The surface covered by this nanobody is a patch of strands and neighbouring loops, rich in hydrophobic side chains. It belongs to a putative Se/S carrier protein-like domain-containing protein from Youngiibacter.

The target, possibly one domain of that protein: MEIYLITFKNTQDAMKAEAEYKSENVIFSVYPTPPMILGSCGLSLRLTDEEYFKKGKRLLEKISYKAVYRFTVNGIMKVEHENTL

The starting nanobody: QVQLVESGGGLVQAGGSLRLSCAASGSIFGRFGTGWYRQAPGKQRELVAAILIFDLTKYADSVKGRFTISRDNAKNTVYLQMNSLKPGDTAVYYCNLKMGVDDGNYAYWGQGTQVTVSS

This is the structural model for those sequences.
Amino acid sequence: MEIYLITFKNTQDAMKAEAEYKSENVIFSVYPTPPMILGSCGLSLRLTDEEYFKKGKRLLEKISYKAVYRFTVNGIMKVEHENTL
Amino acid sequence: QVQLVESGGGLVQAGGSLRLSCAASGSIFGRFGTGWYRQAPGKQRELVAAILIFDLTKYADSVKGRFTISRDNAKNTVYLQMNSLKPGDTAVYYCNLKMGVDDGNYAYWGQGTQVTVSS
């Protein structure tokens, strides 16, 4: 069981992503960005691993996002990033 | 800088119940979850249950339906309610505090509490 969190540079990007994911009938929620996720705006999209791999991952190409994090019992992992540092 | 205090272990007859507590003190910045693990003599430490942010819980198959993990944020304490205990649940139970900043992960571990289930 895992949770994927899509994070954004600003609230406008987050809201546009929310609208895109809603229009594609992705199962997700808007979630307050956890404070240990640095450099992101306070809104994130939270998906299960099932929804992420079913639809959410592909839709990343249609939105502006900062990074995607996977939360598991073994740790927090950054699994996608825009313009890798 | 973070200290964990486990409590609630003991001797109980099969079919009985115990509730374990894991209380954290010190800095909790970066905390994303708490896990309970157990280790029986001659066996590897295994995950029993975890509670993460986002209200995520995970249970080992061997304890599903019998054990429940819960959290009291006001007390910085995580509980493991263990019902319908079996002799095979006998082990030292450890909690850990799961820490991360971005993808830099680490954990704090408790010293463990003994649970012994007699037949």
């Amino acid at each position: 069981m895992e949770i994927y969190l899509i994070t954004f540079k600003n609230t406008q990007d987050a809201m546009k992503a929310e609208a895109e994911y809603k229009s594609e009938n992705v199962i997700f929620s808007v979630y307050p960005t956890p404070p240990m996720i640095l450099g992101s705006c306070g809104l994130s999209l939270r998906l299960t691993d099932e929804e992420y791999f079913k639809k959410g991952k592909r839709l990343l190409e249609k939105i502006s996002y900062k990074a995607v994090y996977r939360f598991t019992v073994n740790g927090i992992m950054k699994v996608e990033h825009e313009n890798t540092l | 800088q973070v200290q964990l205090v486990e409590s609630g272990g003991g001797l109980v007859q099969a079919g009985g119940s115990l509730r374990l507590s894991c209380a954290a003190s010190g800095s909790i910045f970066g905390r994303f979850g708490t896990g309970w693990y157990r280790q029986a003599p001659g066996k590897q430490r295994e995950l029993v249950a975890a509670i993460l942010i986002f209200d995520l819980t995970k249970y080992a198959d061997s304890v599903k339906g019998r054990f429940t993990i819960s959290r009291d944020n006001a007390k910085n304490t995580v509980y493991l309610q263990m019902n319908s205990l079996k002799p095979g649940d006998t082990a030292v139970y450890y909690c850990n505090l799961k820490m991360g900043v971005d993808d830099g992960n680490y954990a704090y571990w408790g010293q463990g509490t003994q649970v012994t289930v007699s037949s």

Numbering is sequential along each chain, not by an antibody scheme. At the start, the nanobody's second binding loop, CDR2, set Phe54 among the target's Ile3, Leu5, Tyr31 and Phe71, while CDR1 and CDR3 both reached the target's Gly75 and Ile76. Every structure and binding change we will follow was computed, and none was measured.

## Variant 1: L52F/A107D

In CDR2, Leu52 rested against the target's Thr72 and Val73, while Ala107 in CDR3 had no lasting contact. With both mutated, predicted affinity was lower. Phe52 kept only Val73, and two CDR3 hydrogen bonds to the target's backbone disappeared, although the binder's Asp102 gained a salt bridge. The ring may have fitted poorly, but Asp107, which made no lasting contact either, could also have mattered.

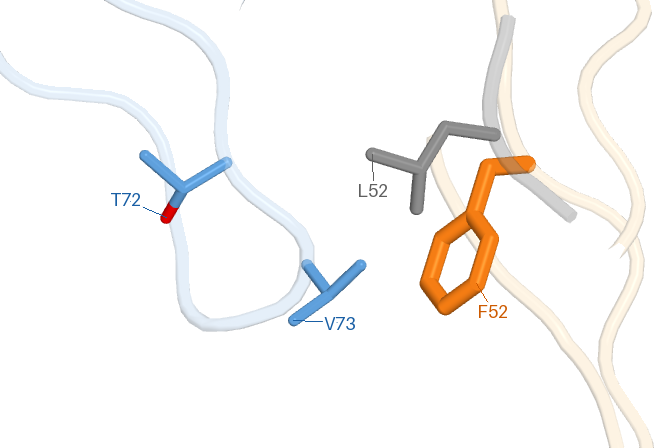
L52F is shown with the old side chain in gray, the new one in orange, and the target's Thr72 and Val73 in blue. The close-ups each come from a single predicted structure, whose polar contacts are dashed; a bond that most other predictions lack is treated as absent in the text.

## Variant 2: V101L/D102I

In CDR3, Val101 and Asp102 both touched the target's Leu38, and Asp102 hydrogen-bonded to its Met36, Leu38 and Tyr69. This variant was inferior by the score. Leu101 found no steady partner, and Ile102 only grazed the surface. Extra hydrophobic bulk apparently did not replace the lost interactions.

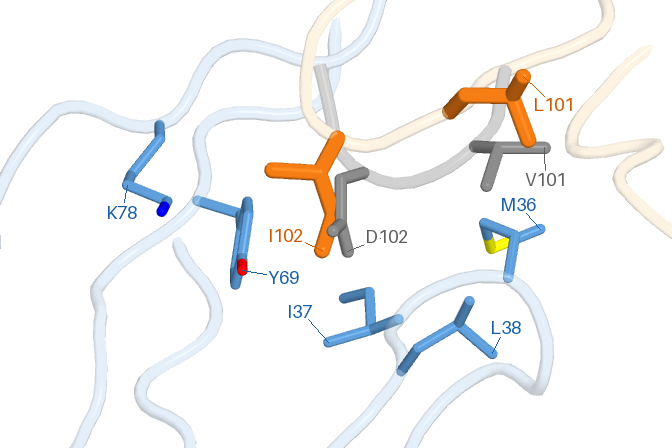
V101L/D102I is shown with the target's Met36, Leu38 and Tyr69.

## Variant 3: R31I/F32I

Over in CDR1, Arg31 brushed the target's Met36, and Phe32 lay on its Gly75 and Ile76. The pair lowered predicted affinity. Ile32 also reached Met36 and Phe71, and Ile31 remained peripheral, but CDR3 lost packing against the target's Leu38 and Met77. One loop's gain may have come at another's expense.

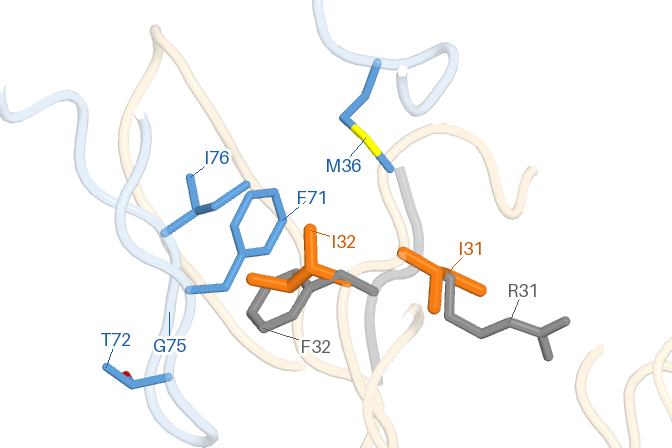
R31I/F32I appears with the target's Met36, Phe71, Gly75 and Ile76.

## Variant 4: L52I/V101F/N105I

Leu52 had contacted the target's Thr72 and Val73, and Val101 its Leu38. Asn105, in CDR3, lay against Gly75 and Ile76 and hydrogen-bonded to the latter's backbone. Predicted affinity was far lower, and the nanobody could not be placed reliably. An isoleucine side chain cannot make that bond, but we cannot single out one cause.

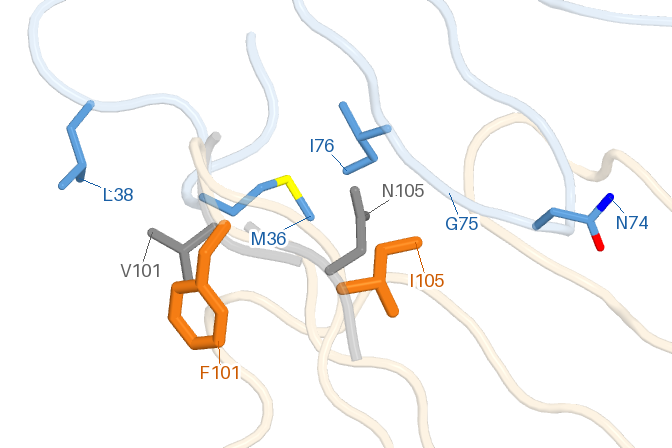
V101F/N105I is drawn with the target's Leu38, Gly75 and Ile76.

## Variant 5: G30Q/L52F

Gly30 in CDR1 skimmed the target's Met36, and Leu52 sat on its Thr72 and Val73. By the score, the result was inferior. Gln30 added little contact, Phe52 again lost Thr72, and the binder's Lys98 let go of Val73. Similar losses in two variants suggest that a rigid ring was awkward at position 52.

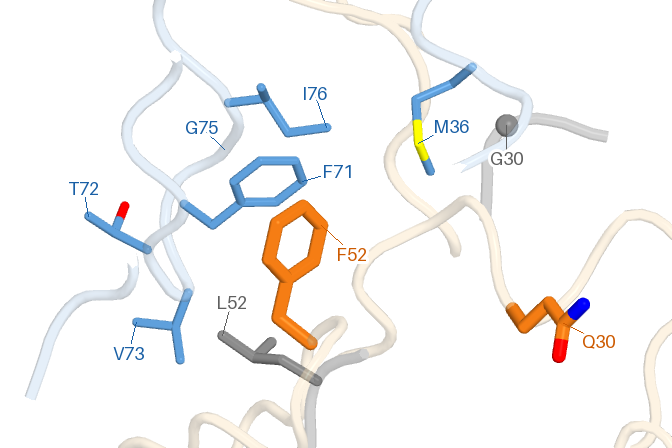
G30Q/L52F is shown with the target's Met36, Thr72 and Val73.

## Variant 6: D103A/N105V

Within CDR3, Asp103 leaned on the target's Met77 and Lys78, and Asn105 bonded to the backbone of its Ile76. This variant was far inferior by the score, with no dependable bound structure. Both variants that removed Asn105 fared very poorly, hinting that its hydrogen bond mattered, though neither changed it alone.

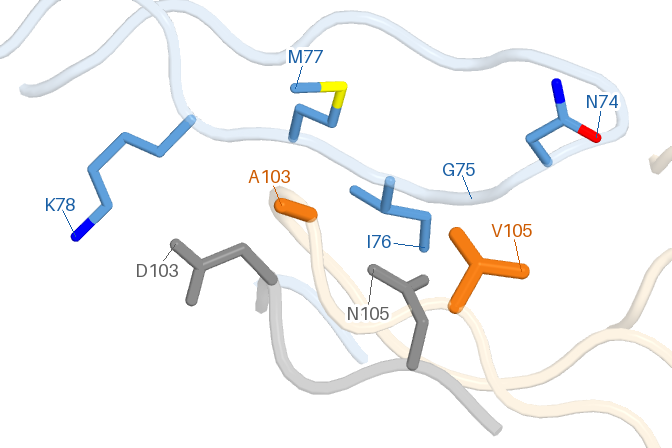
D103A/N105V is laid onto the earlier design's pose, with the target's Ile76, Met77 and Lys78.

## Variant 7: L56Q/V101S/D102W

Leu56 in CDR2 touched the target's Met1 and Ile3, while Val101 and Asp102 engaged the region around its Leu38. Predicted affinity came out lower. Gln56 traded Met1 for a hydrogen bond to the target's Phe71 backbone, but Ser101 scarcely reached the surface and Trp102 had no stable contact. As in variant 2, a loosened CDR3 is a plausible explanation.

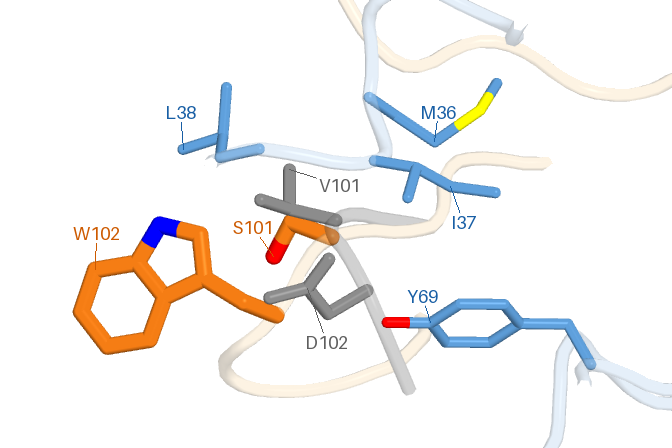
V101S/D102W appears with the target's Met36, Leu38 and Tyr69.

## Variant 8: F32Y/G100R

Phe32 covered the target's Gly75 and Ile76, whereas Gly100 in CDR3 hardly reached its Met36 and Ile76. Predicted affinity was higher, and this variant replaced the start as the working design. Tyr32 kept its packing and hydrogen-bonded to the Gly75 backbone. Arg100 lay along Met36 and Ile76 and bonded to the Ile76 backbone. Both side chains combine a nonpolar body with a polar tip, and together their gains seemingly outweighed contacts lost by the binder's Val101 and Asp102.

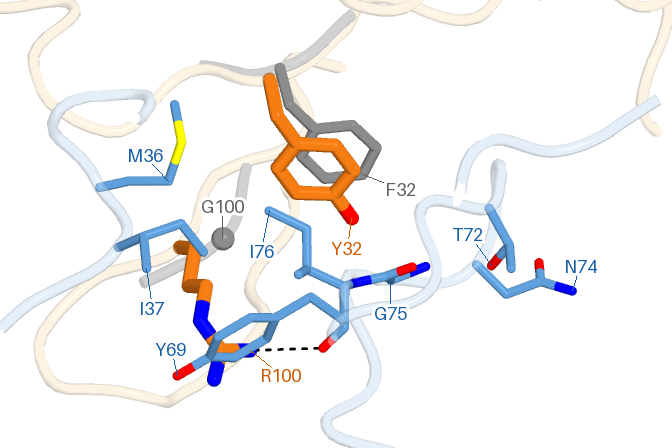
F32Y/G100R is drawn with the target's Met36, Gly75 and Ile76.

## Variant 9: K58E/K98R

Lys58 in CDR2 and Lys98 in CDR3 both pressed against the target's Val73, and Lys98 also bonded to its backbone. Replacing them left predicted affinity far lower than the working design's. No trustworthy binding arrangement emerged, so contacts cannot explain the drop.

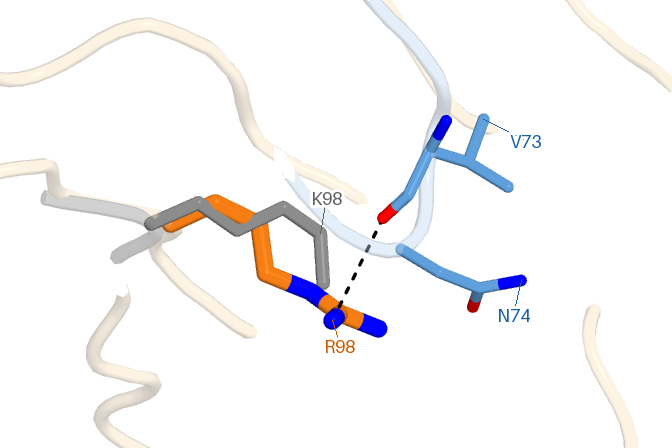
K98R is shown with the target's Val73 and Asn74.

## Variant 10: R31V/L52N/K58E

Arg31 grazed the target's Met36, Leu52 met its Thr72 and Val73, and Lys58 also met Val73. The triple mutant proved superior by the score and became the working design. Asn52 hydrogen-bonded to the Thr72 backbone and Glu58 to the target's Asn74, both still touching Val73, while Val31 stayed marginal. These polar partners probably suited the target's loop, even though the binder's Tyr32 and Lys98 each lost a hydrogen bond. Notice that K58E had just fared very differently in other company.

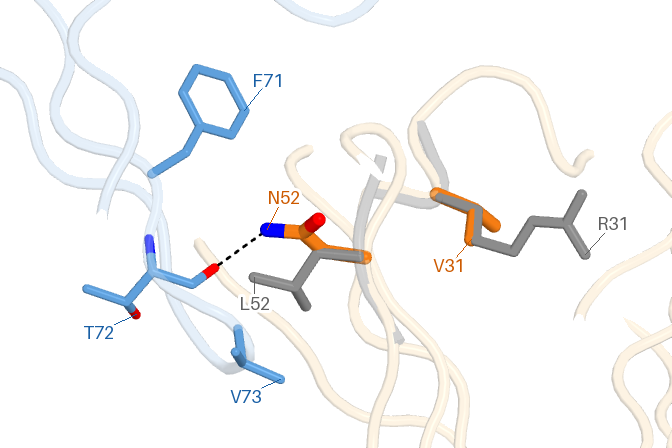
R31V/L52N appears with the target's Phe71, Thr72 and Val73.

## Variant 11: F29L/L56Y

Phe29 in CDR1 rested on the target's Pro35, and Leu56 now lay against its Met1 and Glu2. The score placed this variant as far inferior. Leu29 only brushed Pro35 and Met36, while Tyr56 contacted Met1 and Ile3. Aromatic rings stack well on proline, so losing that pairing may have been costly, although the bulkier Tyr56 could share the blame.

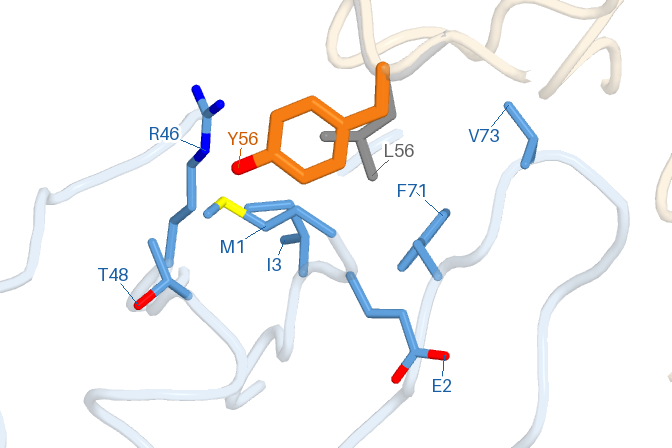
L56Y is drawn with the target's Met1, Glu2 and Ile3.

## Variant 12: G33S/K98R

Gly33 in CDR1 had no persistent contact, and Lys98 by now leaned on the target's Asn74. These mutations gave higher predicted affinity, and both entered the working design. Ser33 hydrogen-bonded to Asn74 and the backbone of the neighbouring Val73, and Arg98 added its own bond to Asn74. Supplying more polar partners to this loop likely helped, though the two contributions were not separated.

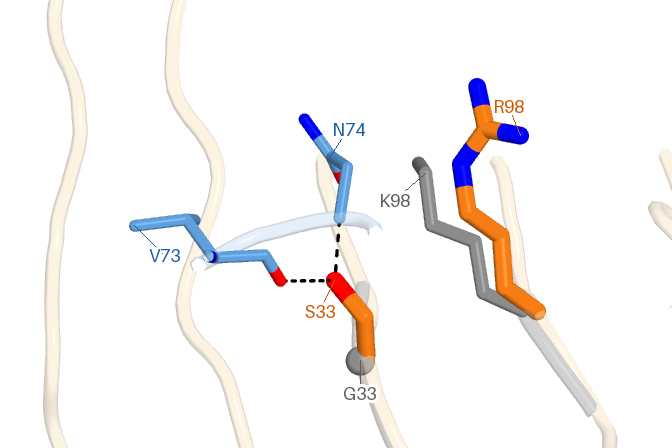
G33S/K98R is shown with the target's Val73 and Asn74.

## Variant 13: N52M/R98H

Asn52 had bonded to the backbone of the target's Thr72, and Arg98 to its Asn74. The new combination was inferior by the score. Met52 spread over the target's Phe71, Thr72 and Val73, and His98 still touched Asn74, but both hydrogen bonds were gone, as was the one from the binder's Ser33 to Asn74. Broader packing and a regained bond from the binder's Tyr32 apparently could not compensate.

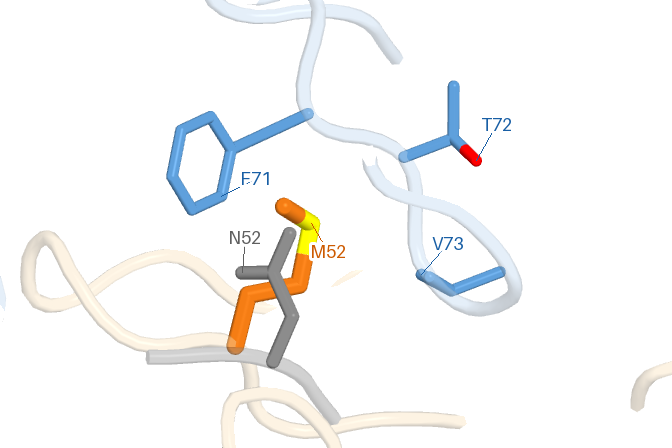
N52M appears with the target's Phe71, Thr72 and Val73.

## Variant 14: L56I/R100P

Leu56 spanned the target's first three residues, and Arg100 lay across its Met36 and Ile76. Predicted affinity ended up far lower, and the modelled complex was too uncertain to read. Proline removes a long side chain and constrains the backbone, so it may have distorted CDR3, but Ile56 cannot be excluded.

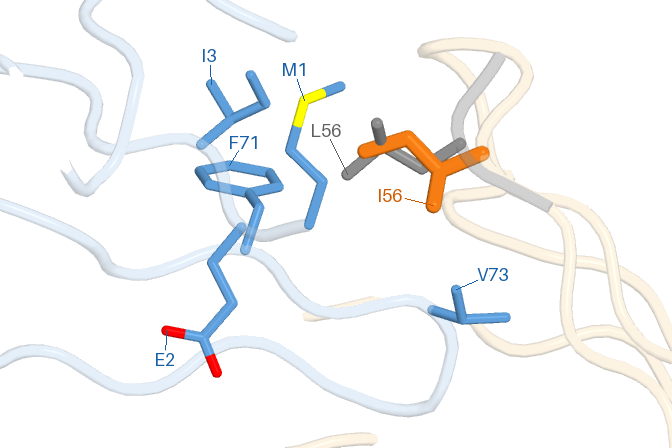
L56I is drawn with the target's Met1, Glu2 and Ile3.

## Variant 15: G30A/F54Y/R100E

Phe54 nestled among the target's Ile3, Leu5, Tyr31, Arg46 and Phe71. Gly30 skimmed the target's Met36, and Arg100 covered Met36 and Ile76. By the score this variant was far inferior, and it had no reliable placement. A hydroxyl in a largely hydrophobic pocket, or the reversed charge at position 100, could be responsible, but these remain guesses.

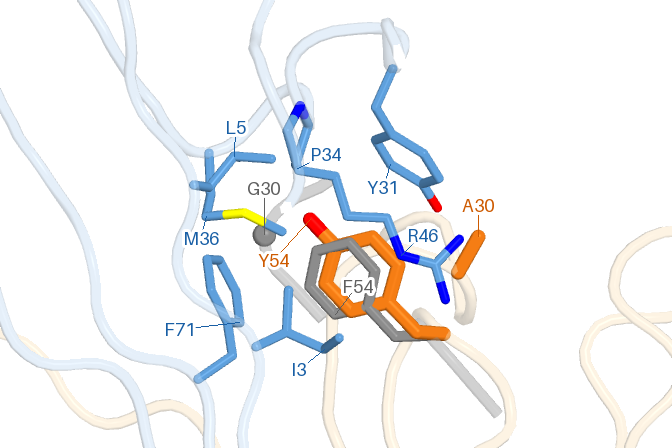
G30A/F54Y is laid onto the earlier design's pose, with the target's Ile3, Tyr31, Met36 and Phe71.

## Variant 16: V31I/R98K

Val31 made glancing contact with the target's Met36, and Arg98 both touched and hydrogen-bonded to its Asn74. Predicted affinity was higher, making this the working design. Ile31 remained peripheral, and Lys98 kept the packing without the bond. The contacts do not explain the gain, but they suggest that the arginine's bond was dispensable.

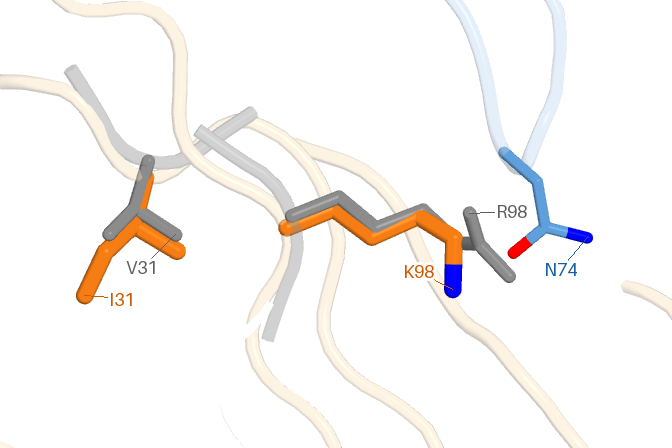
V31I/R98K is shown with the target's Asn74.

## The design and its lessons

Variant 16 was the best overall, with far higher predicted affinity than the start. It carried R31I/F32Y/G33S/L52N/K58E/G100R, and its interface was modelled with confidence.

Its sequence: QVQLVESGGGLVQAGGSLRLSCAASGSIFGIYSTGWYRQAPGKQRELVAAINIFDLTEYADSVKGRFTISRDNAKNTVYLQMNSLKPGDTAVYYCNLKMRVDDGNYAYWGQGTQVTVSS

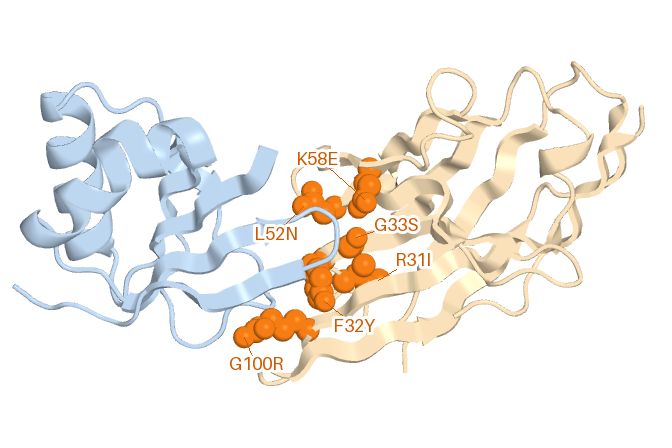
The whole final complex shows the target in pale blue and the binder in pale orange, with side chains that differ from the start as orange spheres.

So what does this target want? The predictions favored a hydrophobic foundation, with the binder's Phe54 in the pocket around Ile3 and Phe71, Phe29 on Pro35, Ile53 on Pro34, and Leu56 on the target's first residues. They also favored side chains with nonpolar bodies and polar tips, Tyr32 and Arg100, beside the target's Ile76.

Along the target's Thr72 to Asn74, the preference was for hydrogen-bonding partners, namely the binder's Ser33, Asn52 and Glu58, with Lys98 packed alongside.

The predictions disfavored variants with phenylalanine or methionine at binder position 52, large hydrophobic residues at 102, proline or glutamate at 100, or replacements of Phe29, Phe54, Leu56 or Asn105. Because mutations always came in groups, each of these preferences is an inference about a residue in its context.